User: A phenylalanine, the second of an adjacent pair, sits amid a mostly helical site on a plasmid stabilization protein from Alphaproteobacteria. I'd like to follow substitutions in an 83-residue minibinder against it.

Target sequence: MRTVVWRPQASSDFFQHIAYIAAENPHAAQRLASKLLLATKSLAVFPGKGRPGALPATRELTTTPPFIIVYEILPEEIGILRIWHAAQSRQEDA

Starting binder: DARRAYLLRELKKVKKVIKILFAAAVAIVDGEEIEVDDDDDDDDEEEEEIEEFFEGLNEDNEDFKSAYYKLKARREAIKAALQ

This is the structural model for those sequences.
């Protein structure tokens, strides 16, 4: 079973989303944090459950709308690369 | 008055955000889940525990560390405004 490892950018993304929501609704922020963490842990057991990602060699788990977990599958770990907000991330064509 | 009520709401919010950040950091760094309650009566021991955790983080977790200290500074500024 693979280990889930958070890349620095993903940790930063996660914090920014949680802090932004918590400023208006701390309960919603707590529920979102729990859902995102649980979803990332599920990838250790079911690494292929996400769709092929927009970036090469990545996958996207979309079970926590509007947030998208961007990850990579490695021999011994799942690398959490980014936590995108769907409305914002789909505009990143450049 | 209205200003005091506003500052108390902001204090409650920033304390909650610190707890949420702490729980998230523990989950990512240590792989442990901790619950965050709605209670705004956290004591000095809880605040000290959180401080010790973030002080002990290494360079790989600078984003969490930096975020904590910014929130702590805001919490302390609100406390000062309420004195």
């Amino acid at each position: 079973m693979r280990t889930v490892v958070w890349r620095p950018q993903a940790s930063s993304d996660f914090f920014q989303h949680i802090a932004y929501i918590a400023a208006e609704n701390p309960h919603a922020a707590q529920r979102l944090a729990s859902k995102l963490l649980l979803a990332t842990k599920s990838l250790a057991v079911f690494p292929g459950k996400g769709r092929p990602g927009a970036l090469p060699a990545t996958r996207e788990l979309t079970t926590t709308p509007p947030f998208i977990i961007v990850y990579e599958i490695l021999p011994e770990e799942i690398g959490i690369l980014r936590i995108w907000h769907a409305a914002q991330s789909r505009q990143e064509d450049a | 008055d209205a200003r005091r009520a506003y500052l108390l709401r902001e204090l409650k919010k920033v304390k909650k955000v610190i707890k949420i950040l702490f729980a998230a950091a523990v989950a990512i760094v240590d792989g442990e889940e901790i619950e965050v309650d709605d209670d705004d009566d956290d004591d000095d021991e809880e605040e000290e525990e959180i401080e010790e955790f973030f002080e002990g983080l290494n360079e790989d977790n600078e984003d969490f560390k930096s975020a904590y200290y910014k929130l702590k500074a805001r919490r302390e500024a609100i406390k000062a405004a309420l004195q």

Reply: That is the target's F15. The binder's first helix runs along the site, with a loop and its third helix also making contact. All structures here are modelled, and every verdict on binding is a prediction from them, not a measurement. Each round is compared with the baseline, the best design so far.

User: Binder I28, in the first helix, touches target W6, and D63, in the third, touches target S12. Do I28K and D63T together push predicted affinity up or down?

Reply: Down, so the baseline stays. The model finds no reliable binding arrangement. A charged lysine may suit the tryptophan's greasy surroundings poorly, but either substitution could be responsible.

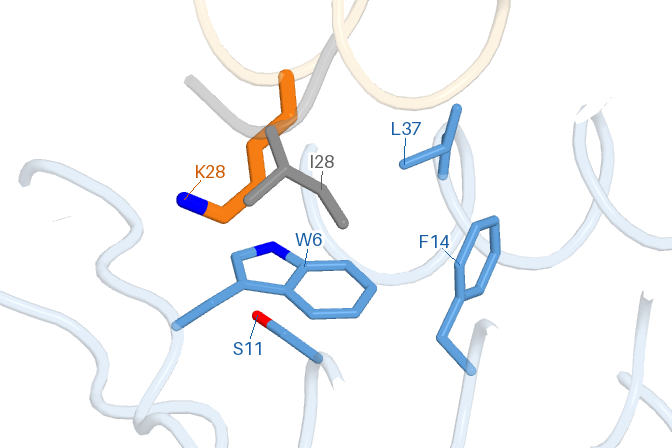
I28K near target W6, S11, F14 and L37, with the old side chain gray, the new one orange and the target's residues blue. Throughout, dashed lines are the polar contacts of just the one model drawn; the text goes by what most predictions agree on, which may be fewer bonds.

User: In the first helix, K16 touches target P26 and hydrogen-bonds to Q30. Quick sanity check on K16Y with D63G, which removes the side chain meeting target S12: gain, loss, or wash?

Reply: A predicted gain, and both enter the baseline. Y16 keeps P26 but loses the hydrogen bond, and G63 has no stable contact. Binder I28 picks up target L37, and binder F64 picks up F14. Shedding the aspartate may let the surfaces settle together, or the ring may suit proline; the credit can't be divided.

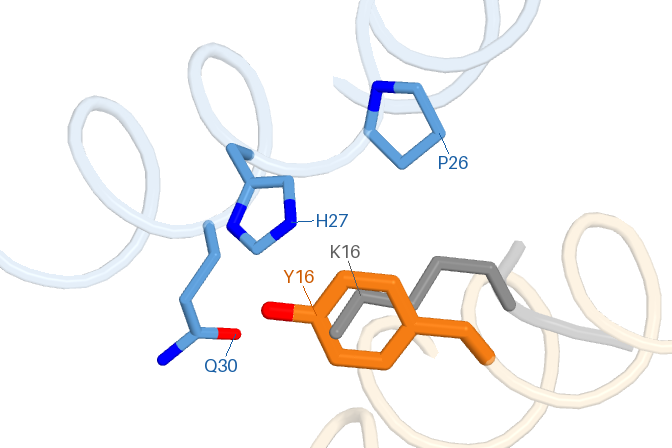
K16Y beside target P26, H27 and Q30.

User: A24, in the first helix, rests against target F14. Does A24D weaken predicted binding?

Reply: Yes, greatly, and no dependable complex emerges. Burying a carboxylate against a phenyl ring probably costs it water without supplying a polar partner.

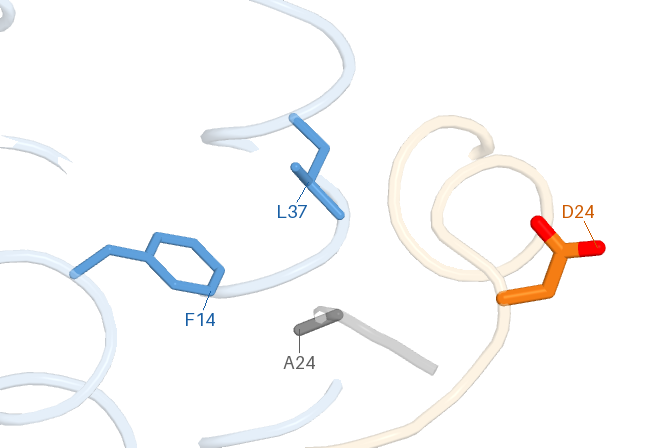
A24D, laid onto the earlier design's pose, with target F14 and L37.

User: The loop's E33 now only grazes target K41. I'd welcome your opinion on whether E33D moves predicted affinity up or down.

Reply: Neither direction, it seems, so E33 stays. The aspartate forms a salt bridge with K41, but such pairs often earn little when water competes for both charges.

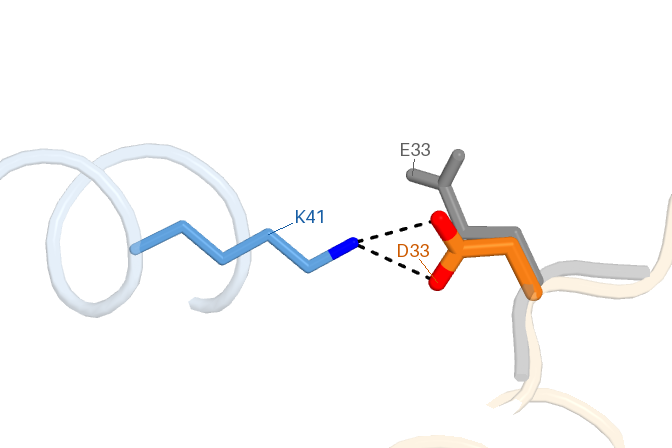
E33D beside target K41.

User: K13, in the first helix, leans on target P26. Is K13R a gain, loss, or wash?

Reply: A predicted wash, so K13 remains. Arginine touches target A23 and hydrogen-bonds to its backbone, apparently an even trade at the edge of the site.

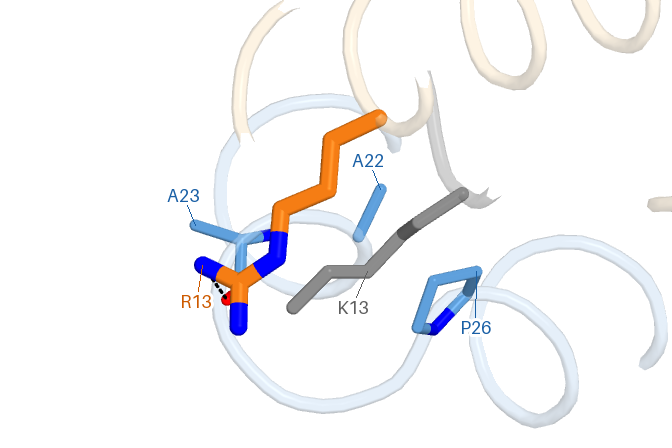
K13R near target A22, A23 and P26.

User: F64, in the third helix, contacts target S11 and F14. Does F64A weaken binding in the model?

Reply: No, it strengthens predicted binding greatly and joins the baseline. A64 meets target F15. Elsewhere, binder Y16 hydrogen-bonds to target H27, L21 reaches I18 and A24 reaches F15, although A67 loses F15. The large ring was probably propping the partners apart, so removing it lets the first helix seat better.

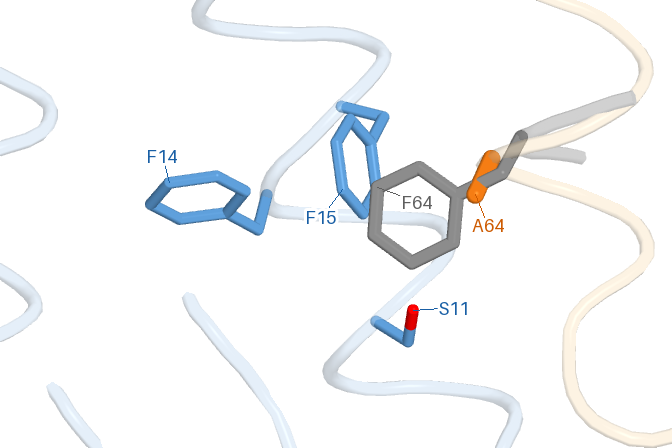
F64A with target S11, F14 and F15.

User: In the first helix, L8 has no lasting target contact, while V17 touches target A22 and P26. Do L8K and V17T send predicted affinity up or down?

Reply: Neither, apparently, and neither is kept. K8 also stays clear of the target, and T17 holds A22 but loses P26. Threonine's valine-like shape may explain the tolerance.

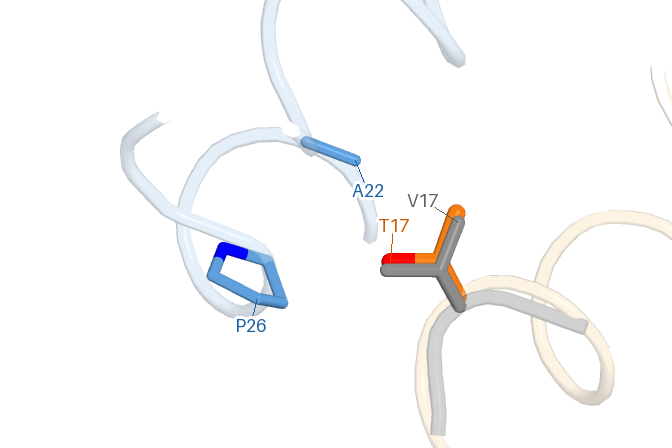
V17T near target A22 and P26.

User: Binder I28 now touches target W6, F14, F15 and L37, and the loop's V36 just brushes Q30. I28M with V36I: gain, loss, or wash?

Reply: A large predicted loss. M28 keeps the aromatics but loses L37, while I36 settles against Q30. The loop's G31 makes a backbone hydrogen bond to target K41, and I34 reaches target A33 and L37. Meanwhile, binder A24 loses F15, A27 loses L37 and E33 loses its salt bridge. The loop may be gaining at the helix's expense, though neither substitution is isolated.

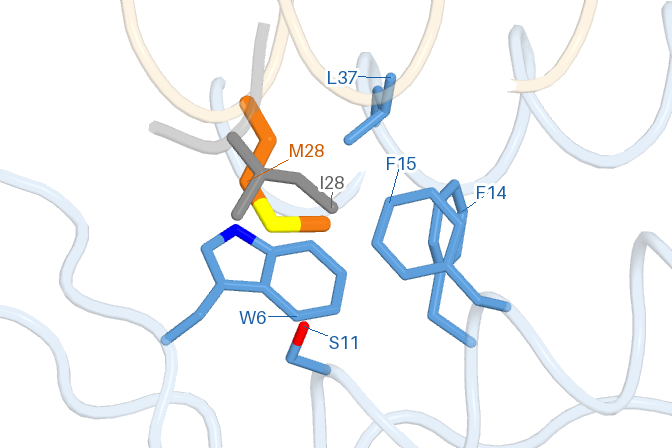
I28M among target W6, S11, F14, F15 and L37.

User: Back to V17, against target A22 and P26. Does V17T alone weaken predicted binding?

Reply: No, it looks unaffected, and valine stays. Threonine again retains only A22, suggesting that this contact with P26 contributes little.

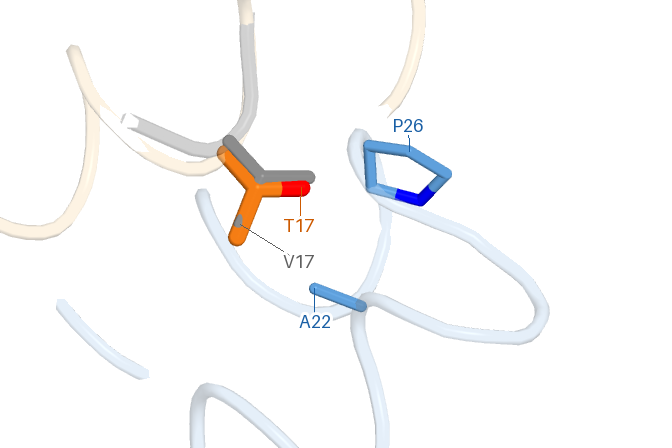
V17T beside target A22 and P26.

User: Binder A24 now rests on both target F14 and F15. Which way does A24S push predicted affinity?

Reply: Neither way, it seems, so alanine remains. Serine keeps both rings, while binder Y16 gains target Q30 and L21 loses I18. A small, neutral side chain appears to fit where charged aspartate did not.

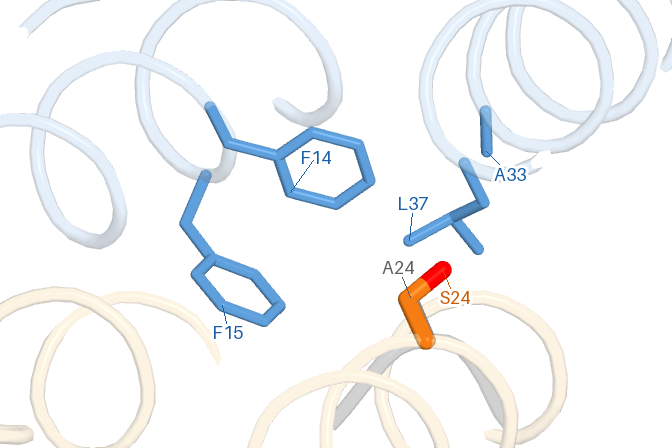
A24S with target F14, F15, A33 and L37.

User: L21, in the first helix, contacts target F15 and I18; L71, in the third, no longer touches the target consistently. Quick check on L21Y with L71A: gain, loss, or wash?

Reply: A predicted gain, and both go into the baseline. Y21 covers F15 and I18 and extends to target A19, while A71 makes no lasting contact. Binder Y16 gains Q30 and A67 regains F15, which A25 loses. The broader ring may cover this nonpolar patch better, or trimming position 71 may make room.

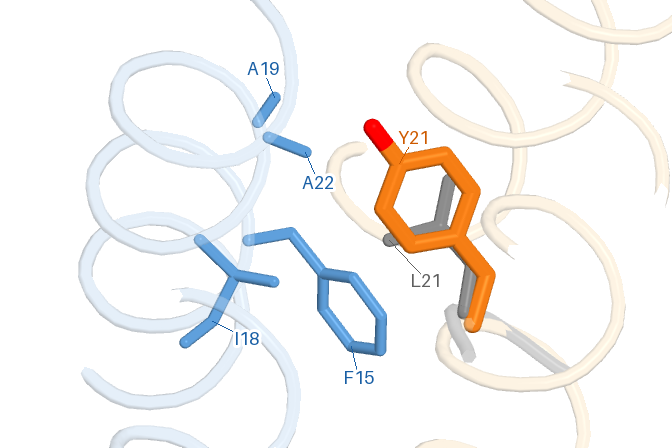
L21Y with target F15, I18, A19 and A22.

User: I20, in the first helix, touches target Q30, and D44, in the second, is off the interface. Do I20V and D44E weaken predicted binding?

Reply: No, it looks unchanged, as does the baseline. Valine still reaches Q30 and glutamate remains out of contact, as might be expected of such conservative substitutions.

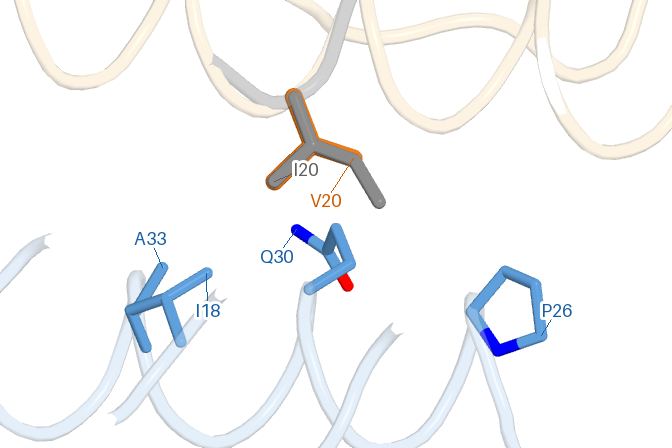
I20V near target I18, P26, Q30 and A33.

User: Binder Y16 lies against target P26, H27 and Q30, and A24 against F14 and F15. What's your opinion of Y16N with A24I: predicted affinity up or down?

Reply: Far down. N16 merely skims P26. I24 keeps both rings and adds target I18 and A33, but binder I28 loses F15 and L37. Isoleucine may wedge the helix outward, while asparagine gives up the tyrosine's broad coverage. Either or both could matter.

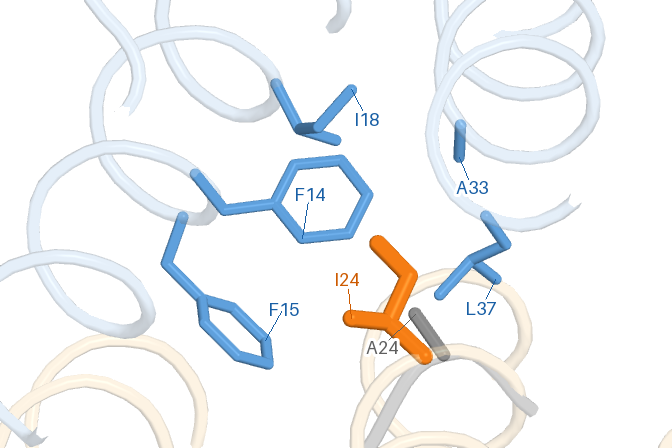
A24I among target F14, F15, I18, A33 and L37.

User: A27, in the first helix, touches target L37. Is A27H a gain, loss, or wash?

Reply: A predicted wash, so alanine stays. The histidine also touches L37 and adds no partner, suggesting spare room at this position.

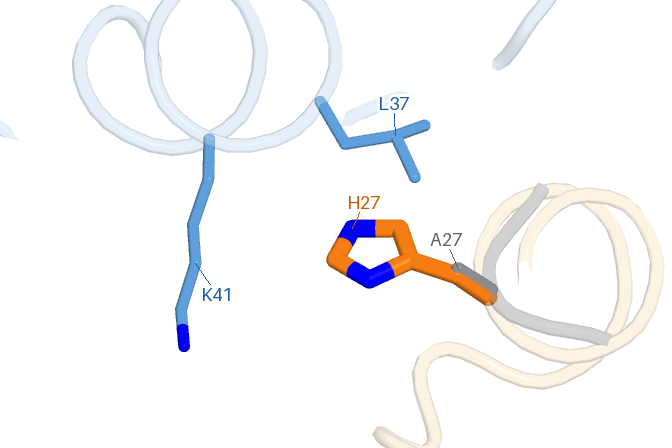
A27H beside target L37 and K41.

User: With binder I20 on target Q30 and A27 on L37, does combining I20V and A27P weaken predicted binding?

Reply: Yes, severely, and the model can't place the binder with confidence. Proline is the likelier cause, since it lacks the backbone NH that a helix uses for hydrogen bonding, and I20V was tolerated alongside D44E.

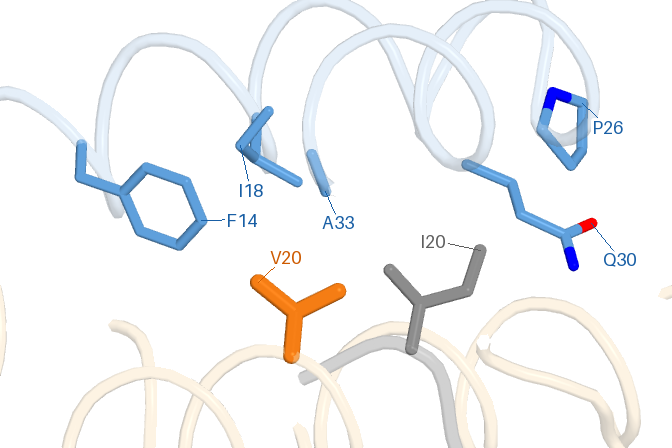
I20V with target F14, I18, P26, Q30 and A33.

User: And I20V alone, at that same Q30 contact: predicted affinity up or down?

Reply: Neither, it seems, and I20 stays. Valine keeps Q30, though the loop's D38 no longer rests against target H27. This strengthens the case against proline in the previous round.

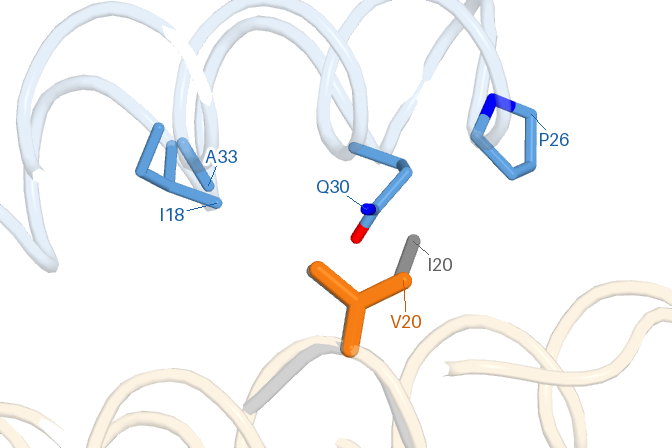
I20V beside target I18, P26, Q30 and A33.

User: Binder Y21 spans target F15, I18 and A19, and A27 meets L37. Sanity check on Y21V with A27Y: gain, loss, or wash?

Reply: A predicted wash, leaving the baseline as it is. V21 keeps only F15, and Y27 touches L37. The contacts don't explain why the lost coverage costs so little. The substitutions may offset each other, or tyrosine at 21 may be dispensable.

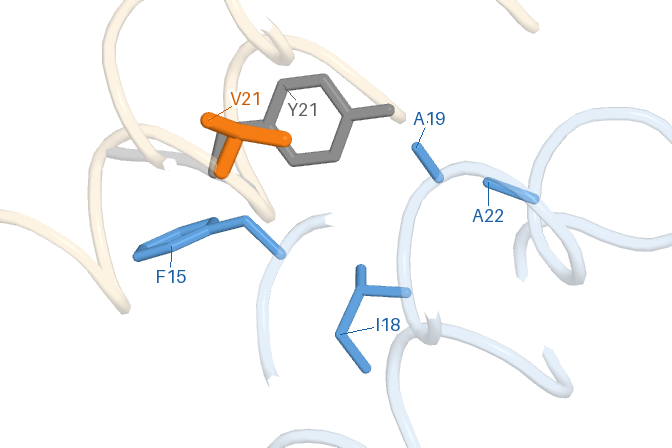
Y21V with target F15, I18, A19 and A22.

User: Y21 covers that same patch, and binder G63 lightly brushes target S12 and F15. Do Y21W and G63T weaken predicted binding?

Reply: Yes, by a lot. W21 adds target A22, and T63 hydrogen-bonds to S12 and touches F15 and Q16. However, binder V17 loses A22 and A67 loses F15. Extra bulk at either position may crowd the helices around F15 despite the new contacts.

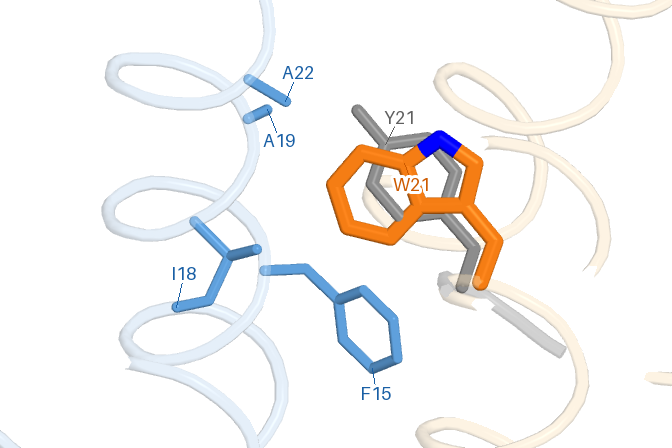
Y21W among target F15, I18, A19 and A22.

User: In the third helix, G63 grazes target S12 and F15, and A71 has no stable contact. Do G63S and A71L push predicted affinity up or down?

Reply: Far down. S63 touches S12 and hydrogen-bonds to its backbone, while L71 stays off the target. Even serine may be too large here, consistent with both threonine variants faring worse. But position 63 never changes alone, and the restored leucine could instead disturb the binder's own packing around Y21.

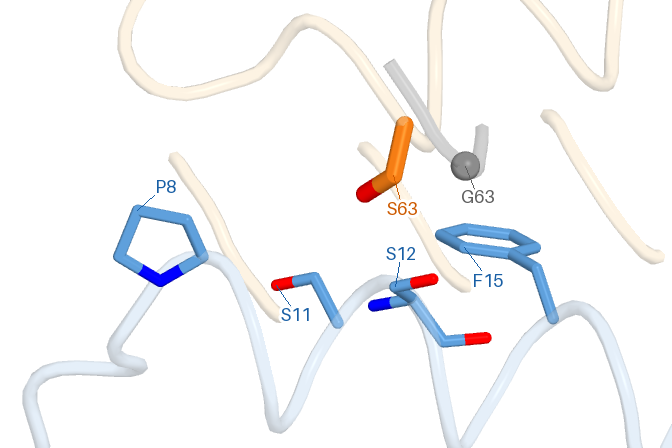
G63S near target P8, S11, S12 and F15.

User: Which design comes out best overall?

Reply: The one carrying K16Y, L21Y, D63G, F64A and L71A. Its predicted binding is far better than the start's, and its interface is modelled with confidence.

Final binder: DARRAYLLRELKKVKYVIKIYFAAAVAIVDGEEIEVDDDDDDDDEEEEEIEEFFEGLNEDNEGAKSAYYKAKARREAIKAALQ

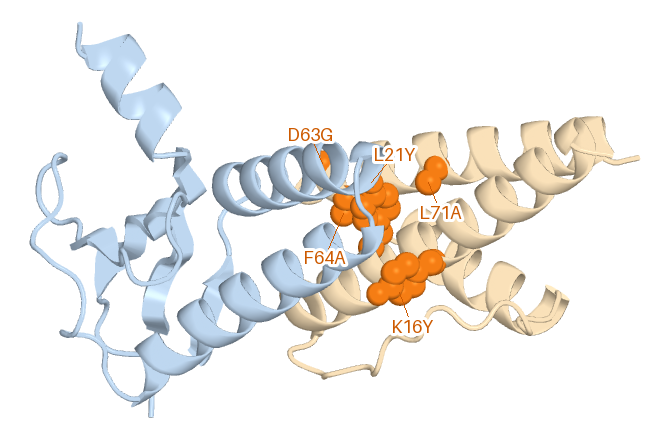
The whole final complex, with the target pale blue, the binder pale orange and side chains that differ from the start as orange spheres.

User: So what does this target want from a binder?

Reply: The predictions favor a largely nonpolar helix laid closely along the site. Binder I28 meets target W6, F14, F15 and L37, while position 24 needs a small, uncharged side chain, alanine or serine, against the phenylalanines. Tyrosine at 16 covers target P26, H27 and Q30. Tyrosine at 21 covers F15, I18 and A19, although valine passes when paired with A27Y.

On the third helix, the predictions favor small residues near target F15. Alanine at 64 has the clearest support, while glycine at 63 and alanine at 71 are supported only in combinations.

Positions 13, 17, 20 and 33 accept similar residues, and 27 accepts rings. The loop's E33 and D38 meet target K41 and H27, but added polar contacts bring no dependable predicted gain. Avoid aspartate at 24, a bulky ring at 64 and proline at 27. On evidence from paired substitutions, also be wary of replacing I28, enlarging 24 or 63, or putting tryptophan at 21.